Engineer: What surface of the target does this binder cover?

Analyst: The target is a bacterial cytotoxin, and the binder covers a helix with exposed tyrosines and leucines, along with charged residues on nearby loops and strands. Every structure and binding outcome here is computed, and none has been measured.

Engineer: The target sequence is: MKYPGYKLRLPDDLAELIRTMHPDLKKKVKTSLQTILSDPNTGKSLRNELAGLYSFRVSRFRVIYRIASSKQIEIVAIGPRERIYEETYRLLKKELKQY

The starting design, an 84-residue minibinder, is: SAKEKREELERILDELDDAFPAVLSAFVRVYRRYIRNASKEIQDAYFSAFENFRSSFISLVRPLEKILEKLEAEEKAEEAAEAQ

Computed backbone of the complex, before any changes:
């Protein structure tokens, strides 16, 4: 079953990152975001305590995203492996420290 | 060939990509069950230990990323030489 009409939620800092990418990579990233919007389950679903996050490969970069209940695709991180490890940890640490 | 070496290294890096979230998931589970209500000293030590692990894990991966970059350059050079 497919959901009609997902909306992309792209934080300003990630939008700026994409704007400054080399044209070849930028094209691949933009195409990948459209692929994710058309089929949000195409990425690798992370498991267990990371459930709800997906990882989509774009050359040497990864796009980490989640599917929000309001039919939004929230982009959490874009970057090489090192950046993804850091950003995924930072996200979960923030969530753990909220209480 | 450079291409074959690159493809094999990417498969290995993909295996490492699976390992990091597995450890992070276990870290979160243990925190929720045992660490959240522990002393501040224990909580600080717990986060510090994972941050050390993350740094070491990145230190493991970073040289492999460098090797991957070199193999990509060699692959392009081999392709250019064959096109002439």
């Amino acid at each position: 079953m497919k959901y009609p009409g997902y909306k992309l939620r792209l934080p300003d800092d990630l939008a700026e990152l994409i704007r400054t990418m080399h044209p070849d990579l930028k094209k691949k990233v933009k195409t990948s975001l459209q692929t994710i919007l058309s089929d949000p389950n195409t990425g690798k679903s992370l498991r267990n305590e990371l459930a709800g996050l997906y990882s989509f490969r774009v050359s040497r970069f990864r796009v980490i995203y989640r599917i929000a209940s309001s039919k939004q695709i929230e982009i959490v991180a874009i970057g090489p492996r090192e950046r993804i490890y850091e950003e995924t940890y930072r996200l979960l640490k923030k969530e753990l420290k909220q209480y | 060939s450079a291409k074959e070496k690159r493809e094999e290294l990417e498969r290995i890096l993909d295996e490492l990509d699976d390992a990091f979230p597995a450890v992070l998931s276990a870290f979160v589970r243990v925190y929720r069950r045992y660490i959240r209500n522990a002393s501040k000293e224990i909580q600080d030590a717990y986060f510090s230990a994972f941050e050390n692990f993350r740094s070491s894990f990145i230190s493991l991966v970073r040289p492999l990323e460098k090797i991957l970059e070199k193999l990509e350059a060699e692959e392009k050079a081999e392709e250019a030489a064959e096109a002439q």

Each round is compared with the parent sequence, the best design so far. What is the expected affinity change for Asp17→Glu/Phe20→Val?

Analyst: In the binder's first helix, Asp17 forms salt bridges with target Arg62 and Arg81 and hydrogen-bonds to target Tyr85, which Phe20 also touches. A large decrease is expected, with no reliable placement of the binder. A longer acid may fit poorly, or valine may cover too little of the tyrosine.

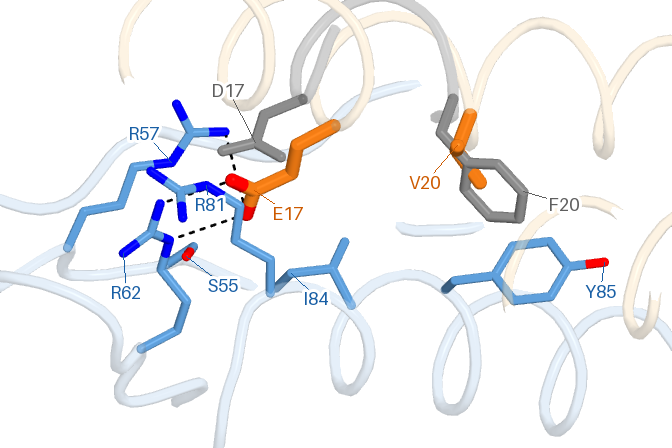
Asp17→Glu/Phe20→Val near target Arg62, Arg81 and Tyr85, with old side chains gray, new ones orange and target residues blue. The close-ups each come from a single predicted structure, whose polar contacts are dashed; the text counts only contacts that most of the models share.

Engineer: What's the binding outcome of Leu24→Ile/Tyr31→Leu?

Analyst: Further along that helix, Leu24 nestles among target Leu50, Thr88, Tyr89 and Leu92, while Tyr31 meets target Leu96. The prediction is a reduction. Leu31 keeps its partner, but Ile24 loses target Leu50 and Thr88, so branching near the backbone may suit this spot less well.

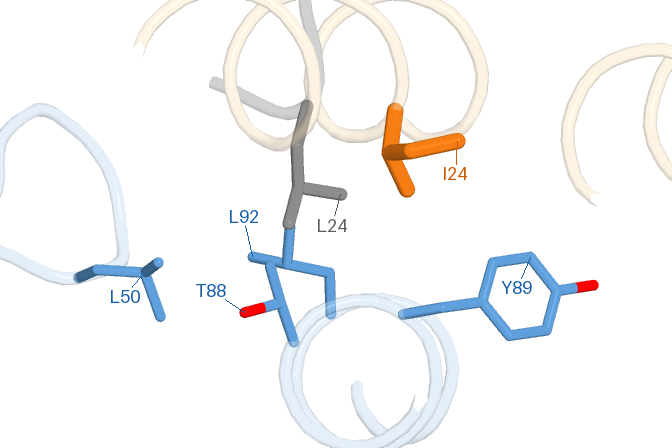
Leu24→Ile among target Leu50, Thr88, Tyr89 and Leu92.

Engineer: Estimate whether Phe50→Tyr/Glu65→Ile improves, impairs, or maintains binding.

Analyst: In the binder's second helix, Phe50 rests against target Tyr89, and Glu65 pairs with target Arg81. This likely impairs binding severely. No dependable complex emerges, leaving either a buried hydroxyl or a lost charge pair as a possible cause.

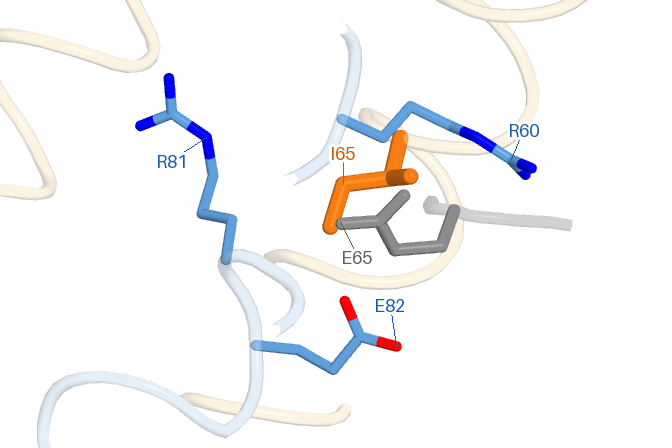
Glu65→Ile near target Arg60, Arg81 and Glu82.

Engineer: Does Tyr31→Phe/Ile42→Leu weaken or strengthen binding?

Analyst: Tyr31 touches target Leu96, while Ile42, in the second helix, has no lasting target contact. The pair strengthens predicted binding and enters the parent sequence. Phe31 still meets that leucine, and binder Phe20 gains target Tyr89. A ring without a hydroxyl may suit its nonpolar neighbor better, though Leu42 could contribute indirectly.

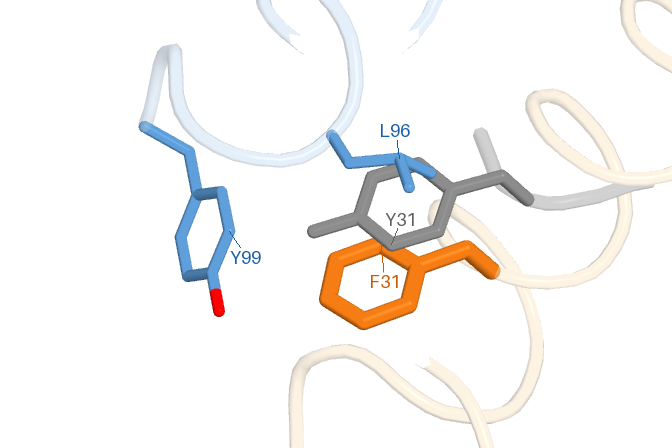
Tyr31→Phe beside target Leu96 and Tyr99.

Engineer: Tell me if Asp17→Gln/Glu51→Phe compromises binding.

Analyst: Asp17 engages target Arg62, Arg81 and Tyr85, and second-helix Glu51 hydrogen-bonds to target Tyr89. Yes, predicted binding is badly compromised, and the binder's position becomes uncertain. Glutamine cannot form salt bridges and phenylalanine cannot keep that hydrogen bond, so either could be responsible.

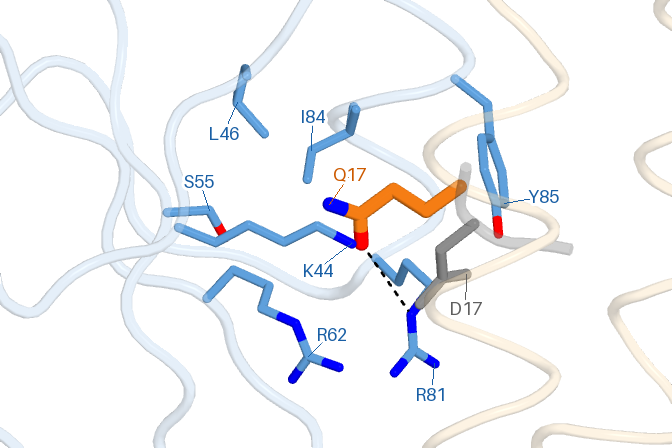
Asp17→Gln near target Arg62, Arg81 and Tyr85.

Engineer: What is the expected affinity change for Asp17→Trp/Arg54→Asn?

Analyst: Asp17 has those same partners, while second-helix Arg54 pairs with target Glu86 and leans on target Tyr89. A decrease is expected. Trp17 lies against target Arg81, Glu82 and Tyr85, and Asn54 hydrogen-bonds to that tyrosine. These contacts apparently fail to repay the lost salt bridges.

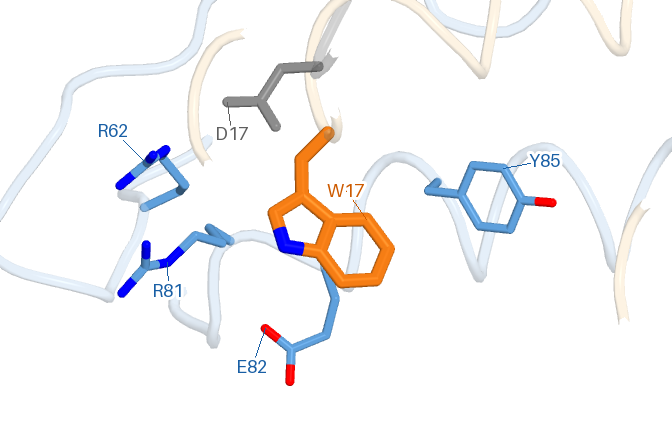
Asp17→Trp with target Arg62, Arg81, Glu82 and Tyr85.

Engineer: What's the binding outcome of Asp18→His/Arg29→Ile?

Analyst: Both first-helix residues form salt bridges, Asp18 with target Lys44 and Arg29 with target Glu49. A large reduction is predicted. His18 only grazes target Arg47, and Ile29 finds no regular partner. Losing one or both charge pairs is the likely cost.

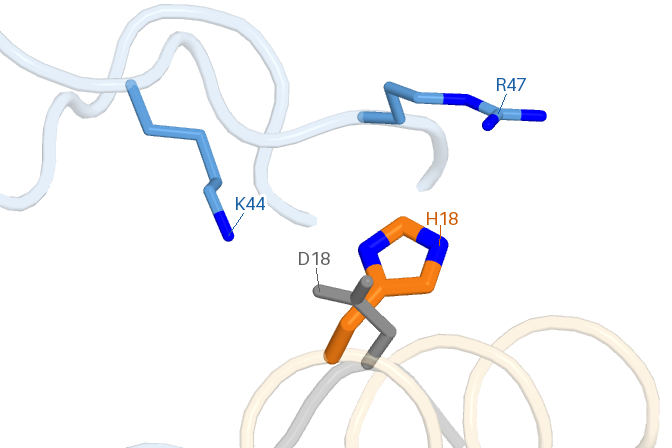
Asp18→His near target Lys44 and Arg47.

Engineer: Estimate whether Phe31→Tyr/Arg36→Lys improves, impairs, or maintains binding.

Analyst: Phe31 contacts target Leu96, and Arg36, late in the first helix, contacts target Tyr99. This likely impairs binding. Tyr31 retains its contact, while Lys36 loses its hold. That fits a preference for phenylalanine at binder position 31, although the lysine clouds the comparison.

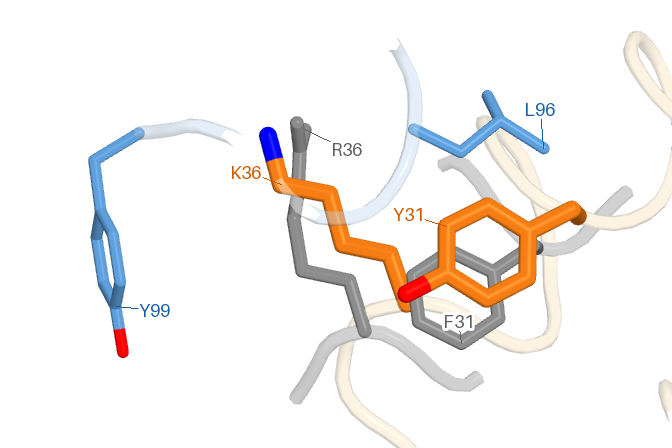
Phe31→Tyr/Arg36→Lys beside target Leu96 and Tyr99.

Engineer: Does Asp17→Asn/Phe57→Ile weaken or strengthen binding?

Analyst: Asp17 and second-helix Phe57 both touch target Tyr85, and Asp17 also bridges target Arg62 and Arg81. Modelled binding weakens sharply, with no trustworthy arrangement to inspect. Asparagine keeps aspartate's size without its charge, which may matter, but so may the missing aromatic ring.

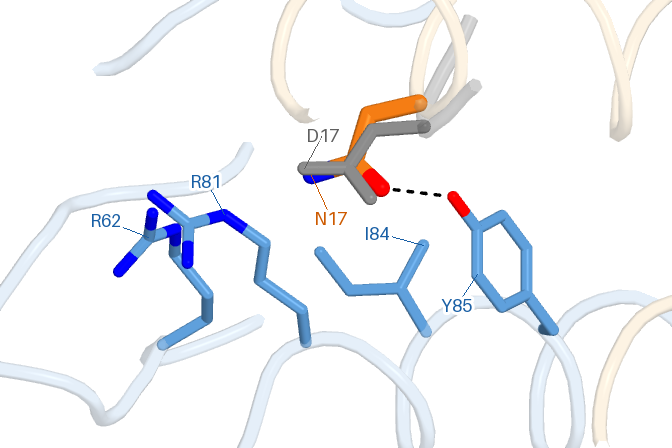
Asp17→Asn near target Arg62, Arg81, Ile84 and Tyr85.

Engineer: Tell me if Asp18→Gln/Phe31→Val compromises binding.

Analyst: Asp18 pairs with target Lys44, and Phe31 covers target Leu96. Yes, predicted binding suffers greatly, and the binder has no settled position. Both replacements of Asp18 accompany large losses, hinting that its charge matters, though neither comes alone.

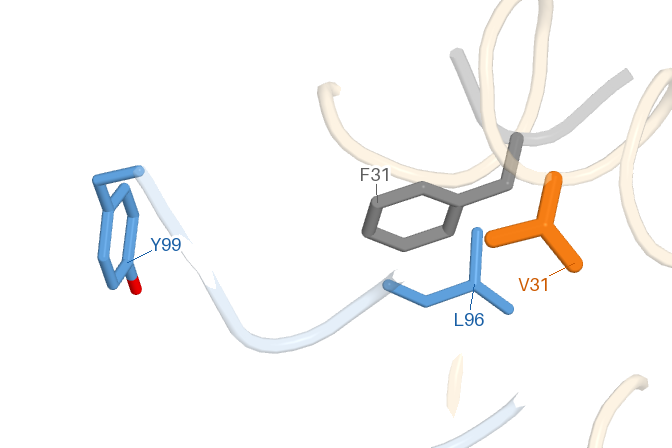
Phe31→Val beside target Leu96 and Tyr99.

Engineer: What is the expected affinity change for Arg54→Leu/Ile67→Asp?

Analyst: Arg54 forms a salt bridge with target Glu86 and touches target Tyr89; second-helix Ile67 has no consistent target partner. An increase is expected, and both mutations join the parent sequence. Leu54 keeps the tyrosine contact, while Asp67 stays off the interface. Backbone hydrogen bonds appear between binder Leu13 and target Arg81, and between binder Leu16 and target Tyr85. A compact nonpolar side chain may let the helices settle better, but neither mutation is isolated.

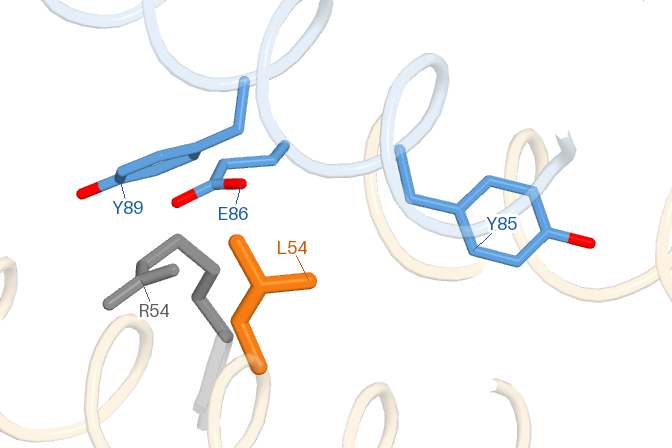
Arg54→Leu with target Tyr85, Glu86 and Tyr89.

Engineer: What's the binding outcome of Leu13→Phe/Pro21→Ile?

Analyst: In the first helix, Leu13 lies against target Arg81, and Pro21 just brushes target Leu50. A reduction is predicted. Both replacements pack against those same partners, but binder Asp14 loses its salt bridges to target Arg62 and Arg81. The bulky Phe13 may disturb that charged cluster.

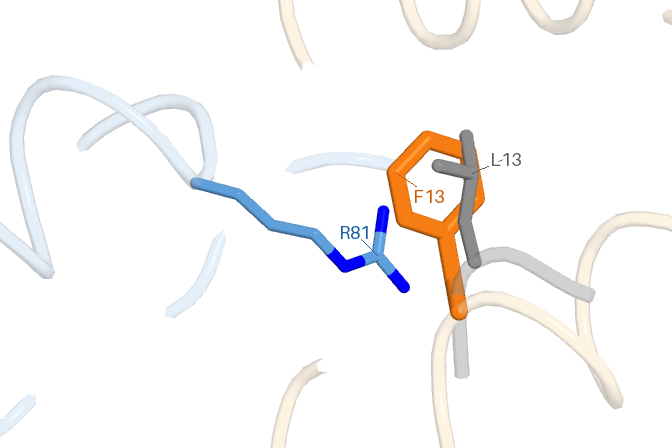
Leu13→Phe beside target Arg81.

Engineer: Estimate whether Pro21→Phe alone improves, impairs, or maintains binding.

Analyst: Pro21 offers only that glancing contact with target Leu50. The mutation likely improves binding, and it enters the parent sequence. Phe21 reaches target Leu46, Leu50, Tyr85 and Thr88, apparently filling a largely nonpolar hollow. Removing proline may also steady the helix, but isoleucine removes it too and reaches only target Leu50, so the ring's reach probably matters.

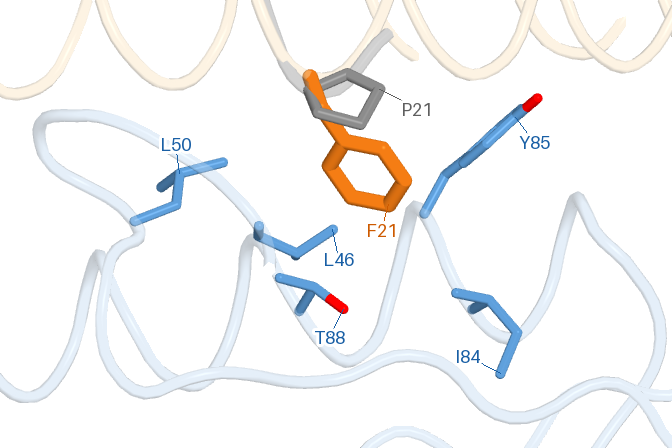
Pro21→Phe among target Leu46, Leu50, Tyr85 and Thr88.

Engineer: Does Glu65→Arg weaken or strengthen binding?

Analyst: Glu65 forms a salt bridge with target Arg81. Predicted binding holds steady, so the parent sequence stays. Arg65 pairs with target Glu82 instead and touches target Pro80. Adjacent opposite charges on the target seem to give either side chain a partner.

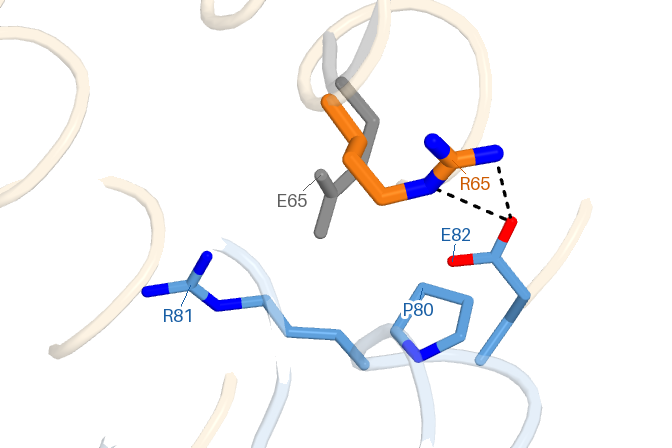
Glu65→Arg near target Pro80, Arg81 and Glu82.

Engineer: Tell me if Arg32→Glu/Glu65→Asp compromises binding.

Analyst: First-helix Arg32 skims target Glu49 and Leu96, while Glu65 pairs with target Arg81. No, computed binding is intact, though the pair is not kept. Glu32 rests on the leucine and Asp65 preserves the salt bridge, suggesting some freedom at both positions.

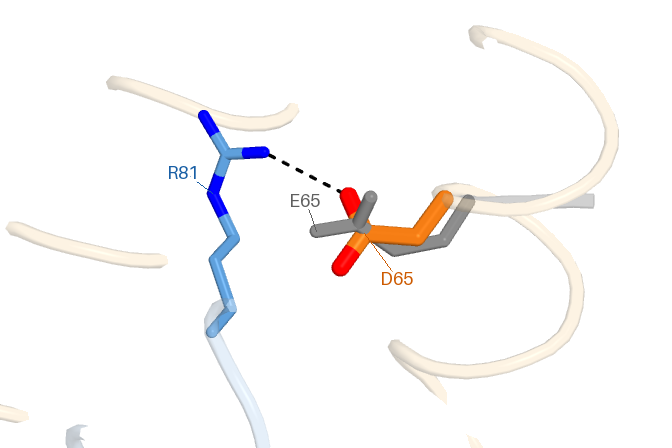
Glu65→Asp beside target Arg81.

Engineer: What is the expected affinity change for Ser25→Asp/Arg36→Pro?

Analyst: First-helix Ser25 hydrogen-bonds to target Glu49 and touches target Leu50; Arg36 meets target Tyr99. No change to speak of is expected, and the parent sequence stands. Asp25 keeps a hydrogen bond to the glutamate's backbone, while binder Arg32 replaces Arg29 as its salt-bridge partner. Pro36 loses the tyrosine contact, which seems dispensable here.

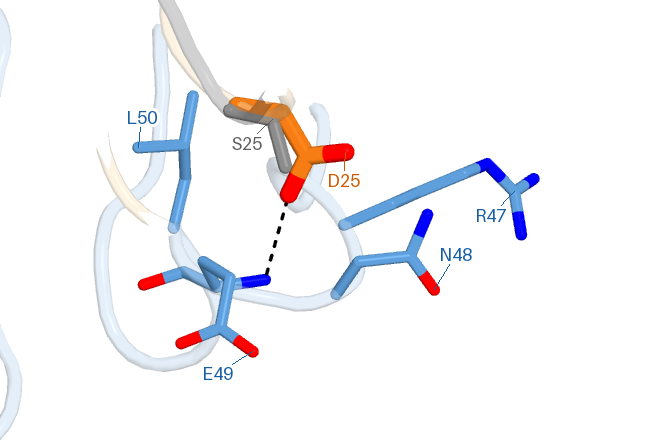
Ser25→Asp near target Asn48, Glu49 and Leu50.

Engineer: What's the binding outcome of Arg29→Gln/Phe31→Val?

Analyst: Arg29 pairs with target Glu49, and Phe31 covers target Leu96. No meaningful shift is predicted, and neither mutation is kept. Gln29 and Val31 still touch those partners, and binder Arg32 takes over the salt bridge, perhaps compensating. This tolerance points toward Asp18 in the earlier losses, although the parent sequence has since changed.

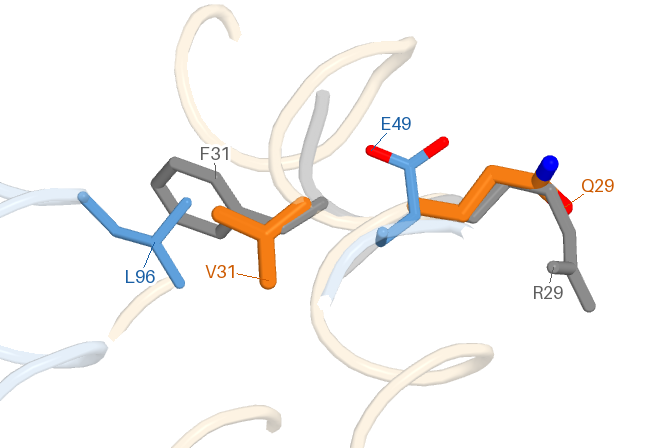
Arg29→Gln/Phe31→Val with target Glu49 and Leu96.

Engineer: Estimate whether Leu13→Met improves, impairs, or maintains binding.

Analyst: Leu13 lies along target Arg81. This likely maintains binding, leaving the parent sequence unchanged. Met13 makes the same contact, so a flexible nonpolar chain of similar size appears to serve equally well.

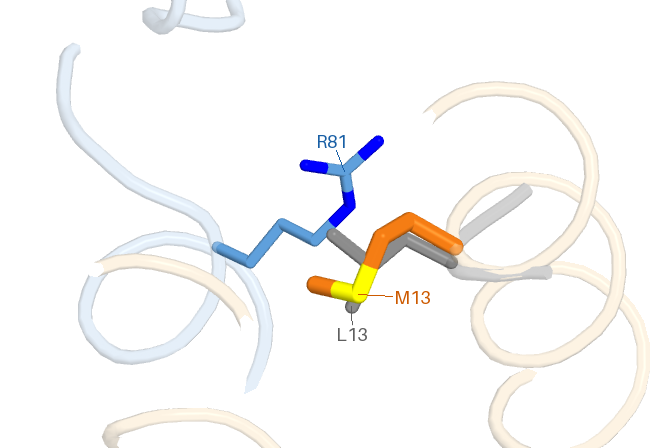
Leu13→Met beside target Arg81.

Engineer: Does Leu16→Ile weaken or strengthen binding?

Analyst: First-helix Leu16 hardly reaches target Tyr85. Modelled binding is steady, and leucine stays. Ile16 is just as marginal, which probably explains why its shape matters little.

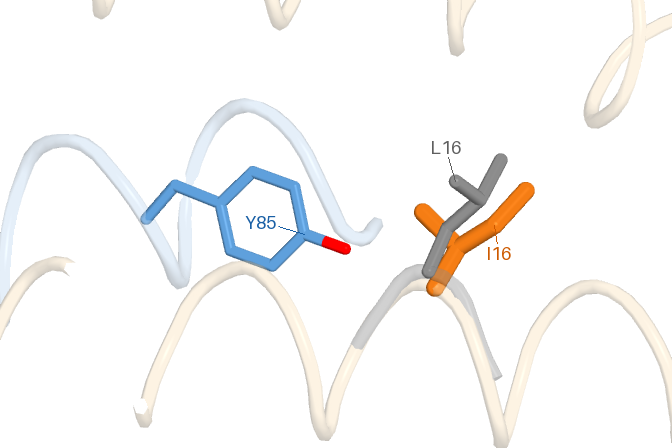
Leu16→Ile near target Tyr85.

Engineer: Which design comes out best overall?

Analyst: The one carrying Pro21→Phe/Tyr31→Phe/Ile42→Leu/Arg54→Leu/Ile67→Asp. Its predicted binding is far better than the starting design's, and its interface is modelled with confidence.

Its sequence is: SAKEKREELERILDELDDAFFAVLSAFVRVFRRYIRNASKELQDAYFSAFENFLSSFISLVRPLEKDLEKLEAEEKAEEAAEAQ

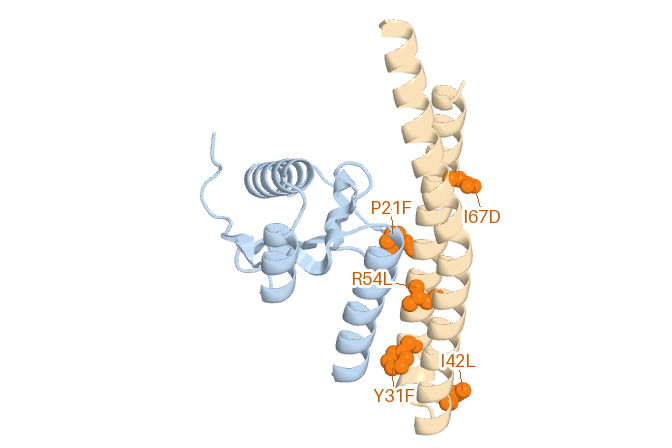
The final complex, with the target pale blue, the binder pale orange and side chains that differ from the start as orange spheres.

Engineer: What does this target want from a binder?

Analyst: The predictions favor a nonpolar face along target Tyr85, Tyr89, Leu92 and Leu96. The clearest gain is a large aromatic at binder position 21, reaching toward target Leu46 and Leu50. Binder Phe20, Leu24, Phe50 and Phe57 also line this face, and replacing each accompanies a loss, always with a second mutation. Phe31 and Leu54 are favored too, though each arrives with a companion.

Beside that face, the predictions favor short acids: binder Asp14 and Asp17 near target Arg62 and Arg81, and binder Asp18 against target Lys44. Every variant replacing Asp17 or Asp18 fares worse, again in pairs. Binder position 13 accepts leucine or methionine, and position 65 accepts either charge. The changes the predictions suggest avoiding are neutralizing or lengthening those aspartates, crowding them with a ring at position 13, and shrinking the central aromatic side chains.